Designing a minibinder against a GNAT family acetyltransferase, one variant at a time

The target is a GNAT family acetyltransferase from Mobilisporobacter senegalensis, and the binder is a 67-residue minibinder.

Target sequence: MINKMKNIEIRVGRNGQDSKSASFIYAMSWKQAFRGIFSEKLLESIHTGFWIDTFNHNHKTKKFDIAIISDNGKDFGACGYGYSRDYNSQDYGEITSIYLLEEYWGKEYGKLLVEFMINQLKEKGCSKIHLWVIEENKRARRFYEKYGLVPSGNKKQLEFKGEVVNELEYVYQESGGH

Starting binder design, the first reference: MDVEDMSKLLQELKKDPGITPEEREKLEEIEDLLIDVLSGRPKGDIKEVKERIEEARKFLEKLRARR

Predicted complex (target, then binder):
């Protein structure tokens, strides 16, 4: 019997193939994560290439990075990070939502991505880190709370493809004595 | 004209040699806005985003009509 050891790696996306891979993960994850939050019509309009141009632009302009997690070369998760777009200060880092293919849920891989992005943002000089999460996305909110993020009390509305949702700001809070 | 149509028009206008340096700088600002909107991660609240999109739409239409 040949056991193939898991080789979990996280990389920063650099090229068009990385953009294609991340876009596929985002598109598949949206269909699973947002059922009941966005309409079925909206979710069906999100093809696997929906974010390719966005990721290519962010790579070219260096405005946001995409972290991609893989299992022996099979990409299964992705998330974005960079300087916050909401605060006019490079002290603020921002993390986008984490997306994993469904078969990789519940195995702590999201934690690895969060830790990676926090470390990357600290290396960029960010002392404060935040994200926006859709209020109705209870799975994502429980995940972020489990791994050290807390609601700040700030809210905003997002309109996406004609549909409106509320978003809550979560902030990273380091435990004392770390 | 929706945001996807605006993005397509913007890419066409960036290739137009008649675009002044000031207009090109504005097109780059609009491109950043549209990328954020299309990705579902726009800066600011819904009212601010709608205002910036409308301002961008007017600018793109003005340049298109001039061609």
């Amino acid at each position: 019997m040949i056991n193939k050891m898991k080789n979990i790696e996280i990389r920063v996306g650099r090229n068009g193939q990385d953009s294609k891979s991340a876009s596929f993960i985002y598109a598949m994850s949206w269909k699973q994560a947002f059922r009941g939050i966005f309409s079925e019509k909206l979710l069906e309009s999100i093809h696997t290439g929906f974010w390719i141009d966005t990721f290519n632009h962010n790579h070219k302009t260096k405005k946001f990075d995409i972290a991609i997690i893989s299992d022996n070369g099979k990409d299964f998760g992705a998330c974005g990070y960079g300087y916050s777009r909401d605060y006019n200060s490079q002290d603020y880092g921002e993390i986008t939502s984490i997306y994993l293919l469904e078969e990789y849920w519940g195995k702590e891989y999201g934690k690895l991505l969060v830790e990676f992005m926090i470390n990357q943002l600290k290396e960029k000089g960010c002392s404060k880190i935040h994200l926006w999460v859709i209020e109705e996305n209870k799975r994502a909110r429980r995940f972020y709370e489990k791994y050290g993020l807390v609601p700040s009390g700030n809210k905003k509305q997002l309109e996406f493809k004609g549909e409106v949702v509320n978003e809550l700001e979560y902030v990273y809070q380091e435990s004392g004595g770390h | 004209m929706d945001v996807e149509d605006m993005s397509k028009l913007l890419q066409e206008l960036k290739k137009d040699p008649g675009i002044t340096p000031e207009e090109r700088e504005k097109l780059e600002e609009i491109e950043d806005l549209l990328i954020d909107v299309l990705s579902g991660r726009p800066k600011g609240d819904i009212k601010e985003v709608k205002e910036r999109i409308e301002e961008a739409r007017k600018f793109l239409e003005k340049l298109r009509a001039r061609r």

Nobody has made or tested any of these binders; the structures and the effects on binding are all computed.

The first variant is Glu12→Lys + Ile35→Val. Together these mutations are expected to enhance affinity, so both are kept and this variant becomes the reference. Position 12, in the binder's first helix, has no steady contact with the target before or after. Position 35 is in the second helix, where Ile rests against the target's Thr54 and His57, and the smaller Val still touches both. Elsewhere, the binder's Gln11 now reaches target Asp53 and its Glu31 hydrogen-bonds to His57. My inference is that this spot needs a greasy side chain but not all of Ile's bulk, though the pair was never split.

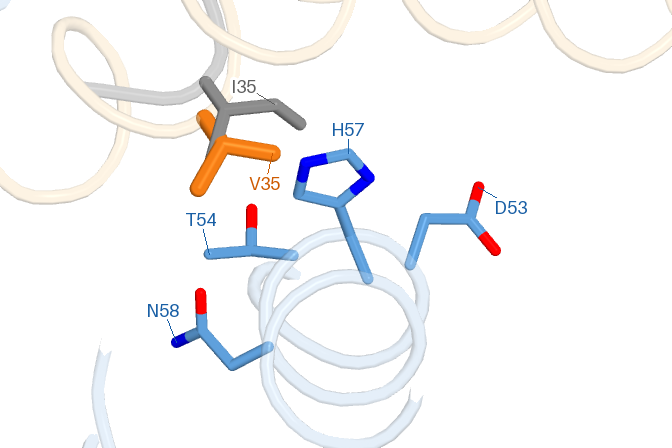
Close-up of Ile35→Val with target residues Asp53, Thr54, His57 and Asn58; the old side chain is gray, the new one orange and the target's residues blue. The close-ups each come from a single predicted structure, whose polar contacts are dashed; the discussion ignores those that don't recur across predictions.

Next comes Ile46→Val alone, at the start of the binder's third helix. Predicted binding is weaker, and the reference keeps Ile46. That Ile lies against Gln157, Glu159 and Val164 on the target's strands. Val holds on to the first two but no longer reaches Val164, and the salt bridge from the binder's Arg41 to target Glu94 also disappears. The likely reason is size: Val has one carbon fewer to cover the greasy patch at Val164.

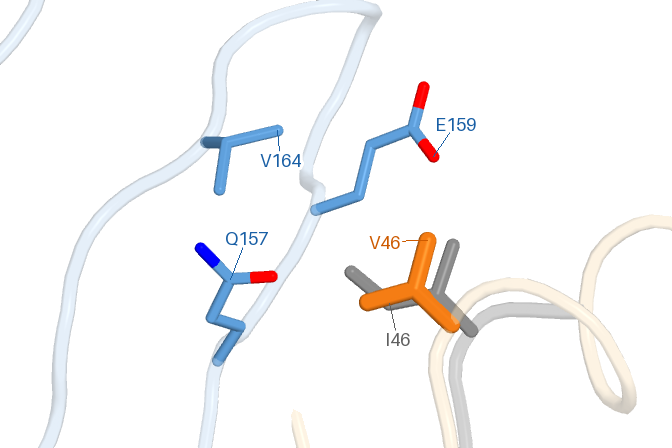
Close-up of Ile46→Val with target residues Gln157, Glu159 and Val164.

The same mutation returns with a partner one helical turn along: Ile46→Val + Lys50→Arg. This time the change is computed to be favorable, and both mutations enter the reference. Val46 again loses Val164 while keeping Gln157 and Glu159. Lys50 forms a salt bridge with target Glu159, and Arg50 forms one too. Because Ile46→Val is unfavorable by itself, the gain depends on having Arg50 beside Val46. Arg carries the same charge as Lys on a broader, flatter end group, which may suit Glu159 better, although the listed contact is the same.

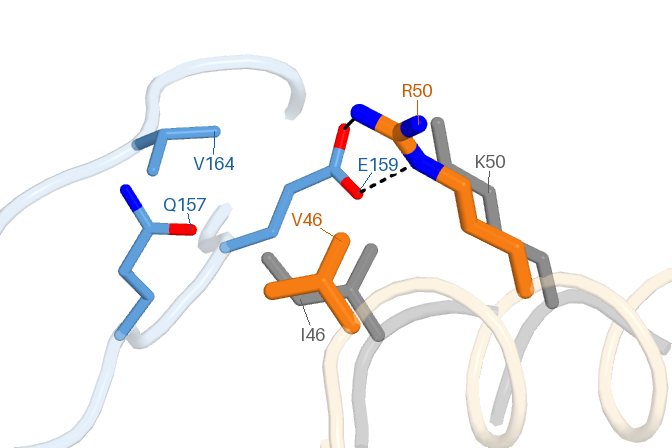
Close-up of Ile46→Val + Lys50→Arg with target residues Gln157, Glu159 and Val164.

In the second helix, the next variant is Glu31→Arg + Leu38→Phe. It is expected to reduce affinity, so neither mutation is kept. Arg31 still touches His57 and hydrogen-bonds to it, just as Glu31 does. Phe38 stays against target Phe50, adds Thr54, and keeps its backbone hydrogen bond to Trp51. What goes missing is distant: the salt bridge between the binder's Glu4 and target Lys161. Perhaps the larger Phe nudges the helix and costs that contact, but the local contacts look intact and do not really explain the result.

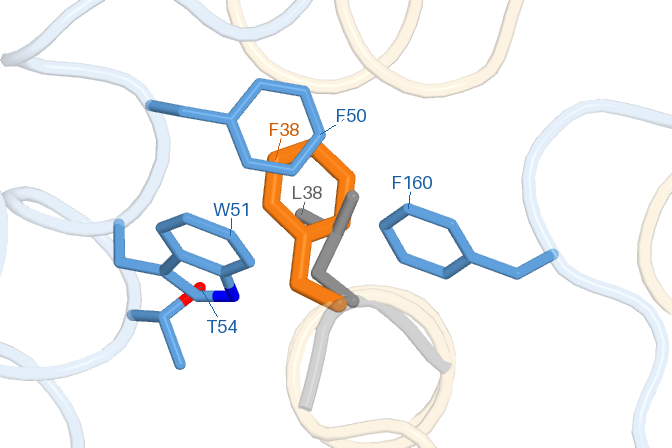
Close-up of Leu38→Phe with target residues Phe50, Trp51, Thr54 and Phe160.

Glu31→Thr + Val35→Ser follows, again in the second helix. Predicted binding is weaker, and the reference stands. Thr31 still lies against His57 but loses the hydrogen bond that Glu31 makes there. Val35 covers Thr54 and His57; Ser35 gives up both and hydrogen-bonds to target Asn58 instead. The binder's Asp36 also picks up a salt bridge with Lys63, which evidently doesn't make up the difference in the prediction. A small polar Ser is probably a poor replacement for a greasy side chain here, though the share owed to Thr31 is unknown.

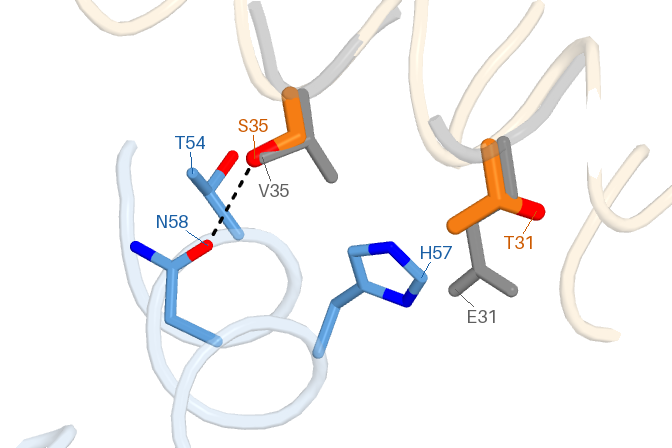
Close-up of Val35→Ser + Glu31→Thr with target residues Thr54, His57 and Asn58.

The next variant pairs Ser7→Glu in the first helix with Glu31→Gly in the second. This one is computed to be strongly unfavorable, and it is dropped. Ser7 only grazes target Asp53, whereas Glu7 presses against it, negative charge to negative charge. Gly31 has no side chain, so the hydrogen bond to His57 goes and little contact remains. Some new polar contacts appear around the binder's Asp36 and Arg41, while the salt bridge from Asp32 to Lys63 is lost. Repulsion between Glu7 and Asp53 is a reasonable suspect, but the two mutations can't be separated.

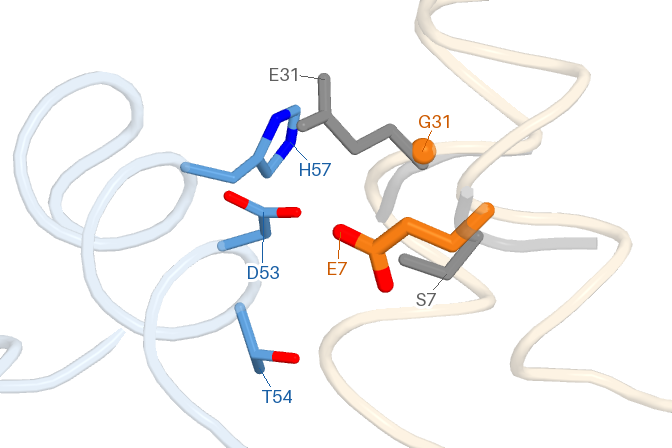
Close-up of Ser7→Glu + Glu31→Gly with target residues Asp53, Thr54 and His57.

Then come Asp32→Lys + Arg41→Gln. Predicted binding is much weaker, so the reference is unchanged. In the reference, Asp32 hydrogen-bonds to target His57 and forms a salt bridge with Lys63. Arg41, in the loop after the second helix, touches Phe64, Arg85 and Glu94, pairing with Glu94 but sitting close to the like-charged Arg85. The variant has no reliable modelled pose, so its new contacts can't be read. Lys at position 32 would put a positive charge where Asp faces Lys63, which probably hurts; the part played by Gln41 is open.

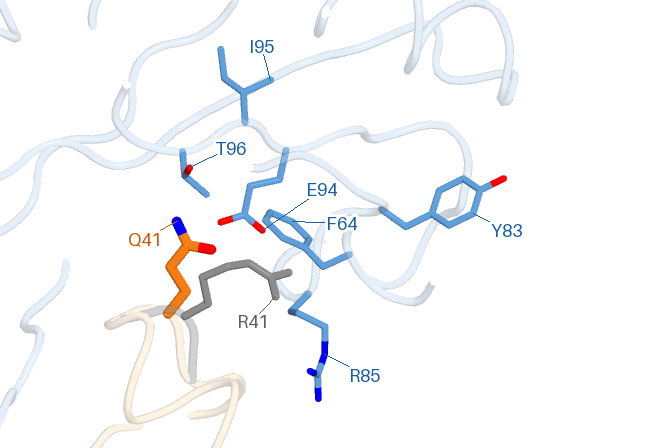
Close-up of Arg41→Gln, with the variant laid onto the earlier design's pose, and target residues Phe64, Tyr83, Arg85, Glu94, Ile95 and Thr96.

Arg41→Ala tests the loop position by itself. It is expected to reduce affinity by a large margin, and Arg41 stays. Ala41 still rests on Arg85, but the contacts with Phe64 and Glu94 are gone, including the salt bridge. Ala also removes the repulsion with Arg85, yet that is clearly not enough in the prediction. The plain inference is that this position needs a side chain able to make polar contacts, and Ala has nothing to offer.

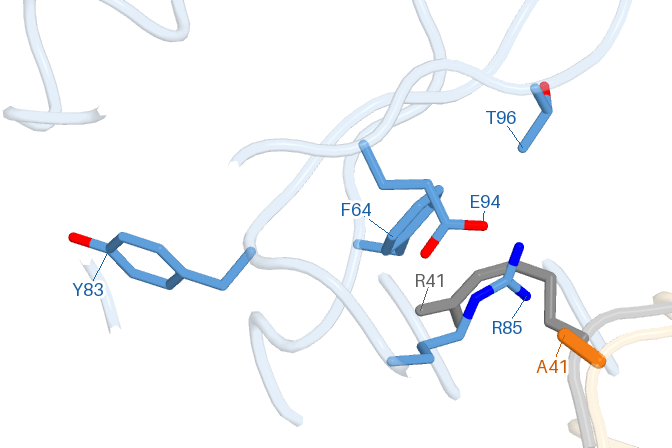
Close-up of Arg41→Ala with target residues Phe64, Tyr83, Arg85, Glu94 and Thr96.

Asp32→Glu + Lys43→Ser is milder on paper, since Glu keeps Asp's charge. Even so, it is computed to be far less favorable than the reference, and it is set aside. Glu32 keeps the hydrogen bond to His57 and the salt bridge with Lys63, and touches both more broadly. Lys43, in the loop, only brushes Arg85 and Asn88; Ser43 hydrogen-bonds to the backbone of Arg85. Meanwhile Arg41 loses Phe64 and Pro42 loses Leu158. Glu's extra length may push the binder slightly out of place, but the direct contacts don't account for so large a drop.

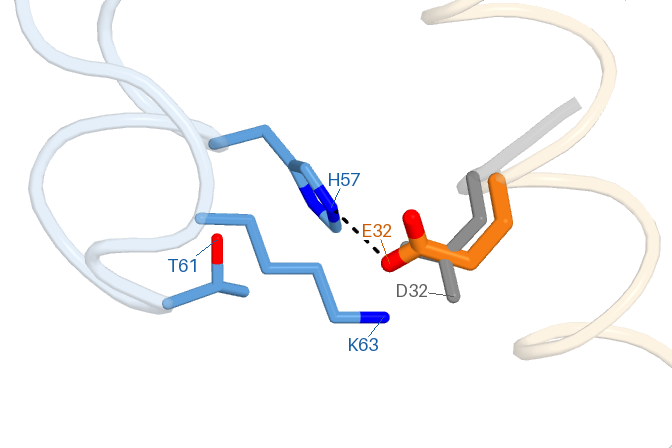
Close-up of Asp32→Glu with target residues His57, Thr61 and Lys63.

Two neighboring loop positions change in Arg41→Gln + Pro42→Arg. Predicted binding is weaker, and neither mutation is carried forward. Gln41 gives up Phe64 and the Glu94 salt bridge, and its backbone hydrogen-bonds to Arg85. Pro42 lies against target Leu158, while Arg42 merely skims Gln157 and Leu158. The whole binder shifts: Ser39 gains contacts with Trp51 and Thr54, but Glu4 loses His47, Phe50 and Lys161. A charged Arg is probably a poorer match for greasy Leu158 than Pro, though Gln41 may share the blame.

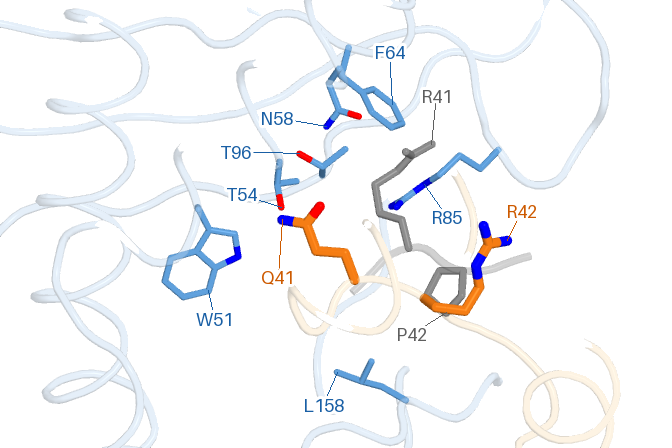
Close-up of Arg41→Gln + Pro42→Arg with target residues Trp51, Thr54, Asn58, Phe64, Arg85, Thr96 and Leu158.

Pro42→Leu + Lys43→Asp stays in the same loop. The pair is expected to reduce affinity sharply, so the reference holds. Before the change, Pro42 covers Leu158 and Lys43 just brushes Arg85 and Asn88. Afterwards the model settles on no dependable pose, so there are no contacts to compare. Leu is as greasy as Pro, so greasiness alone may not be what matters; Pro's rigidity could be helping to hold the loop. That remains a guess, because Asp43 changes too.

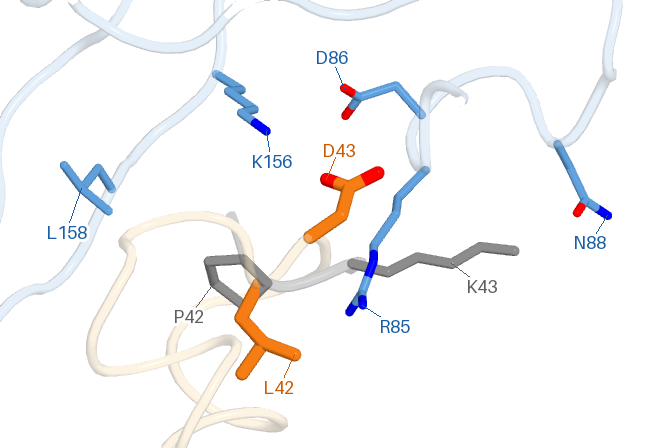
Close-up of Lys43→Asp + Pro42→Leu with target residues Arg85, Asp86, Asn88, Lys156 and Leu158.

Another loop pair is Arg41→Tyr + Pro42→Val. It is computed to be strongly unfavorable and is not kept. Arg41 starts with its contacts to Phe64, Arg85 and Glu94, and Pro42 with Leu158. The variant's pose is again too uncertain to interpret. Tyr41 is a bulky aromatic without the charge that pairs with Glu94, and Val42 is greasy but lacks Pro's ring. Either loss could matter, and this variant can't say which.

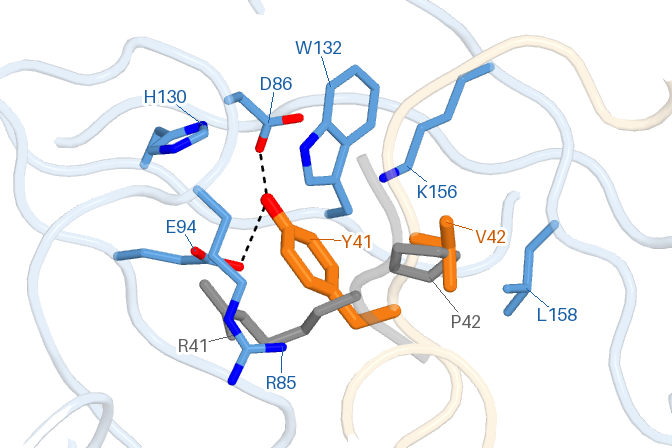
Close-up of Arg41→Tyr + Pro42→Val with target residues Arg85, Asp86, Glu94, His130, Trp132, Lys156 and Leu158.

Back in the second helix, the variant is Glu31→Gln + Leu38→Lys. Predicted binding is much weaker, and both residues revert. Gln31 keeps Glu31's contact and hydrogen bond with His57. Lys38 still touches Phe50, hydrogen-bonds to that residue's backbone, and keeps its own backbone hydrogen bond to Trp51. The salt bridge from Glu4 to Lys161 is lost. A charged Lys against aromatic Phe50 is the likelier problem, since Leu is greasy and Lys must give up water to sit there.

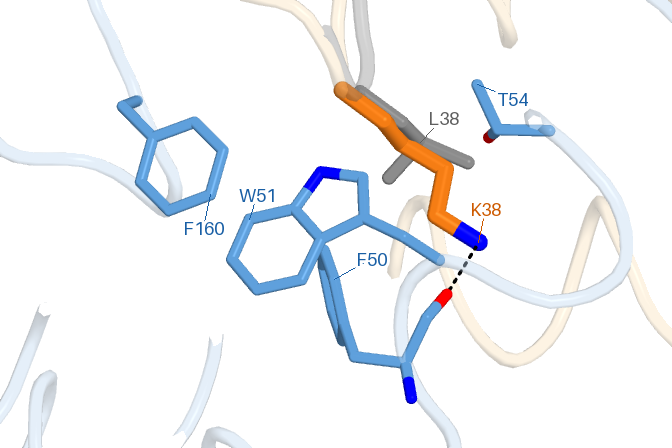
Close-up of Leu38→Lys with target residues Phe50, Trp51, Thr54 and Phe160.

Position 41 comes up once more, alone, as Arg41→Asn. This mutation is expected to enhance affinity, and Asn41 joins the reference. Arg41's contacts with Phe64 and Glu94 disappear, along with its like charge near Arg85. In their place, Asn41 hydrogen-bonds to Arg85 through both its backbone and its side chain. Asp36 gains a salt bridge with Lys63, and Ser39 regains Trp51 and Thr54, while Glu4 loses His47, Phe50 and Lys161. A short, neutral, polar side chain seems to suit Arg85 better than another positive charge, and better than Ala, which can't form that side-chain hydrogen bond.

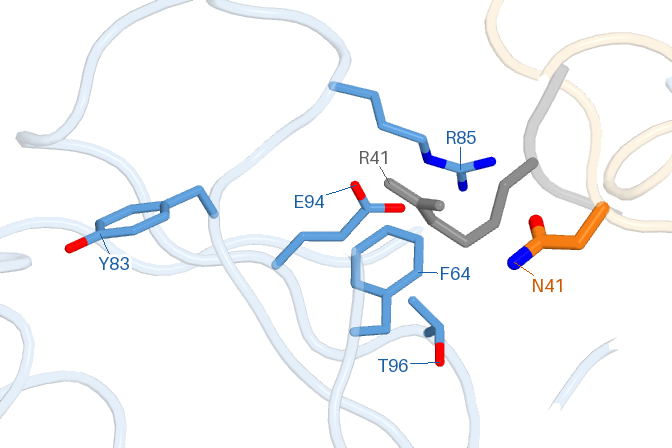
Close-up of Arg41→Asn with target residues Phe64, Tyr83, Arg85, Glu94 and Thr96.

Gly40→Val changes the residue just before Asn41. Predicted binding is far weaker, and Gly40 remains. Gly40 only skims target Leu158 and Phe160, so little direct contact is at stake. The variant has no trustworthy pose. Since Gly has no side chain, the natural inference is that Val's branched bulk doesn't fit in this tight loop.

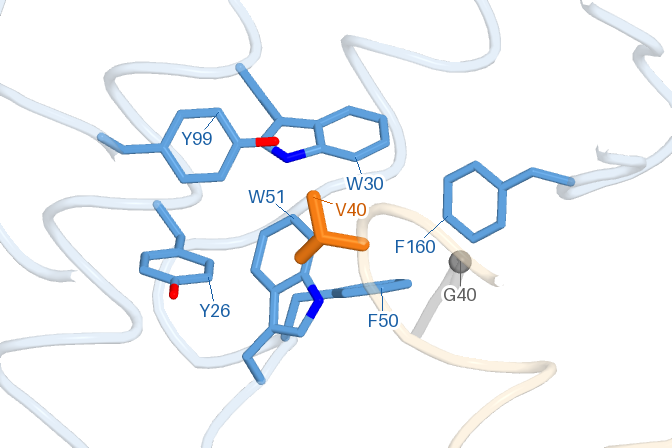
Close-up of Gly40→Val, with the variant laid onto the earlier design's pose, and target residues Tyr26, Trp30, Phe50, Trp51, Tyr99 and Phe160.

The next variant is Ser39→Thr + Asp45→Glu, at the two ends of the loop region. It is computed to be much less favorable, and the reference is retained. Ser39 has a backbone hydrogen bond to Trp51 and touches Thr54; Thr39 trades these for Phe64 and a hydrogen bond to Arg85. Asp45 touches Lys156 and hydrogen-bonds to the backbone of Gln157, but Glu45 makes no lasting contact. The binder shifts, and Asn41 loses Arg85. Both replacements are slightly larger, which may be too much for a snug loop, but the effect can't be pinned on one.

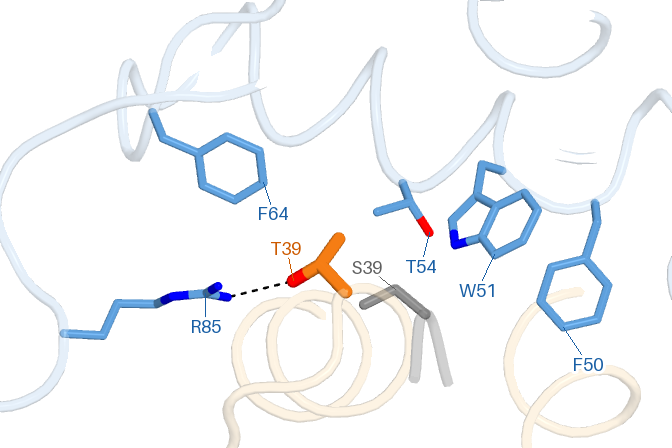
Close-up of Ser39→Thr with target residues Phe50, Trp51, Thr54, Phe64 and Arg85.

Pro42→Lys + Arg50→Ser comes after that. The pair is expected to reduce affinity greatly, so both original residues stay. Pro42 covers Leu158 and has a backbone hydrogen bond to Lys156, and Arg50 forms the salt bridge with Glu159. No reliable pose emerges for the variant. Ser has no charge, so it can't make that salt bridge, which may be part of the loss; Lys42 may add to it.

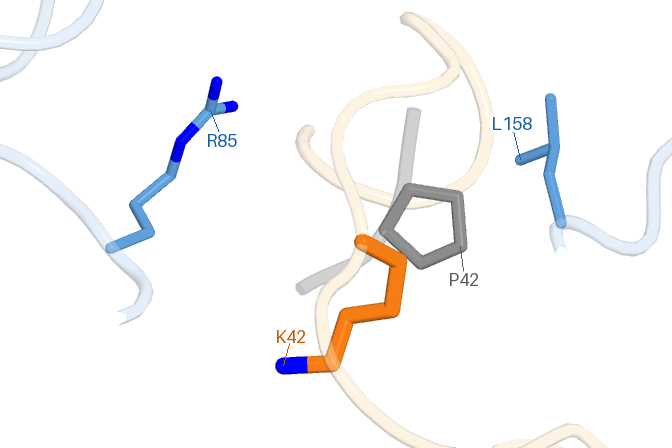
Close-up of Pro42→Lys with target residues Arg85 and Leu158.

Gly40→Ala + Pro42→Leu returns to the loop with smaller steps. Predicted binding is much weaker here too, and the reference is unchanged. Gly40 grazes Leu158 and Phe160, while Pro42 covers Leu158 and bonds to Lys156 through its backbone. The variant's pose can't be trusted. Ala adds only one carbon, so either the loop tolerates very little at position 40 or Leu42 is the main fault.

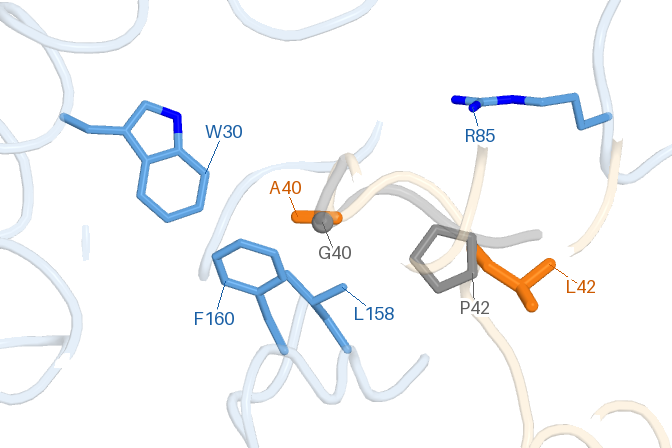
Close-up of Gly40→Ala + Pro42→Leu with target residues Trp30, Arg85, Leu158 and Phe160.

The best design overall is therefore the Arg41→Asn variant, which carries Glu12→Lys, Ile35→Val, Arg41→Asn, Ile46→Val and Lys50→Arg. Its predicted binding is far stronger than that of the starting design, and its modelled interface is confident.

Final binder design: MDVEDMSKLLQKLKKDPGITPEEREKLEEIEDLLVDVLSGNPKGDVKEVRERIEEARKFLEKLRARR

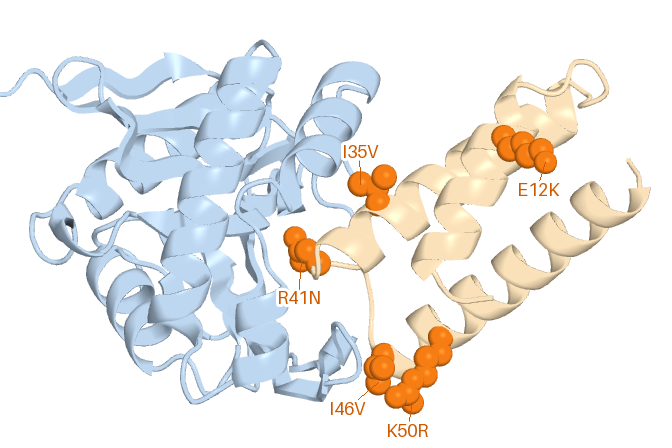
The whole final complex, with the target pale blue, the binder pale orange and the side chains that differ from the start shown as orange spheres.

What does this target want from a binder? Along the second helix, the predictions favor a modest greasy residue at 35, facing Thr54 and His57, and Leu at 38 against Phe50. They also favor Asp at 32, near His57 and Lys63; Lys and Glu there both come out far worse, though each arrived with a second mutation. Asp36 adds salt bridges with Lys63 and Arg85. Glu31 is best left alone, since every variant that changes it is predicted to be weaker, always alongside another mutation.

The loop from 39 to 45 looks least forgiving. The predictions favor Gly at 40, with Val clearly disfavored. They favor a short, neutral, polar Asn at 41 to meet Arg85, with Ala clearly disfavored. Pro at 42 seems right against Leu158: Arg, Leu, Val and Lys all do worse, though never tested alone. Ser39 and Asp45 are also best kept, with the caveat that they changed together.

On the third helix, the predictions favor Val46 with Arg50, the latter paired with Glu159; Val46 beside Lys50 is worse than the original Ile46. The things to avoid are extra bulk in the tight loop, a positive charge facing Lys63, a negative one facing Asp53, and a small polar residue where Val35 sits.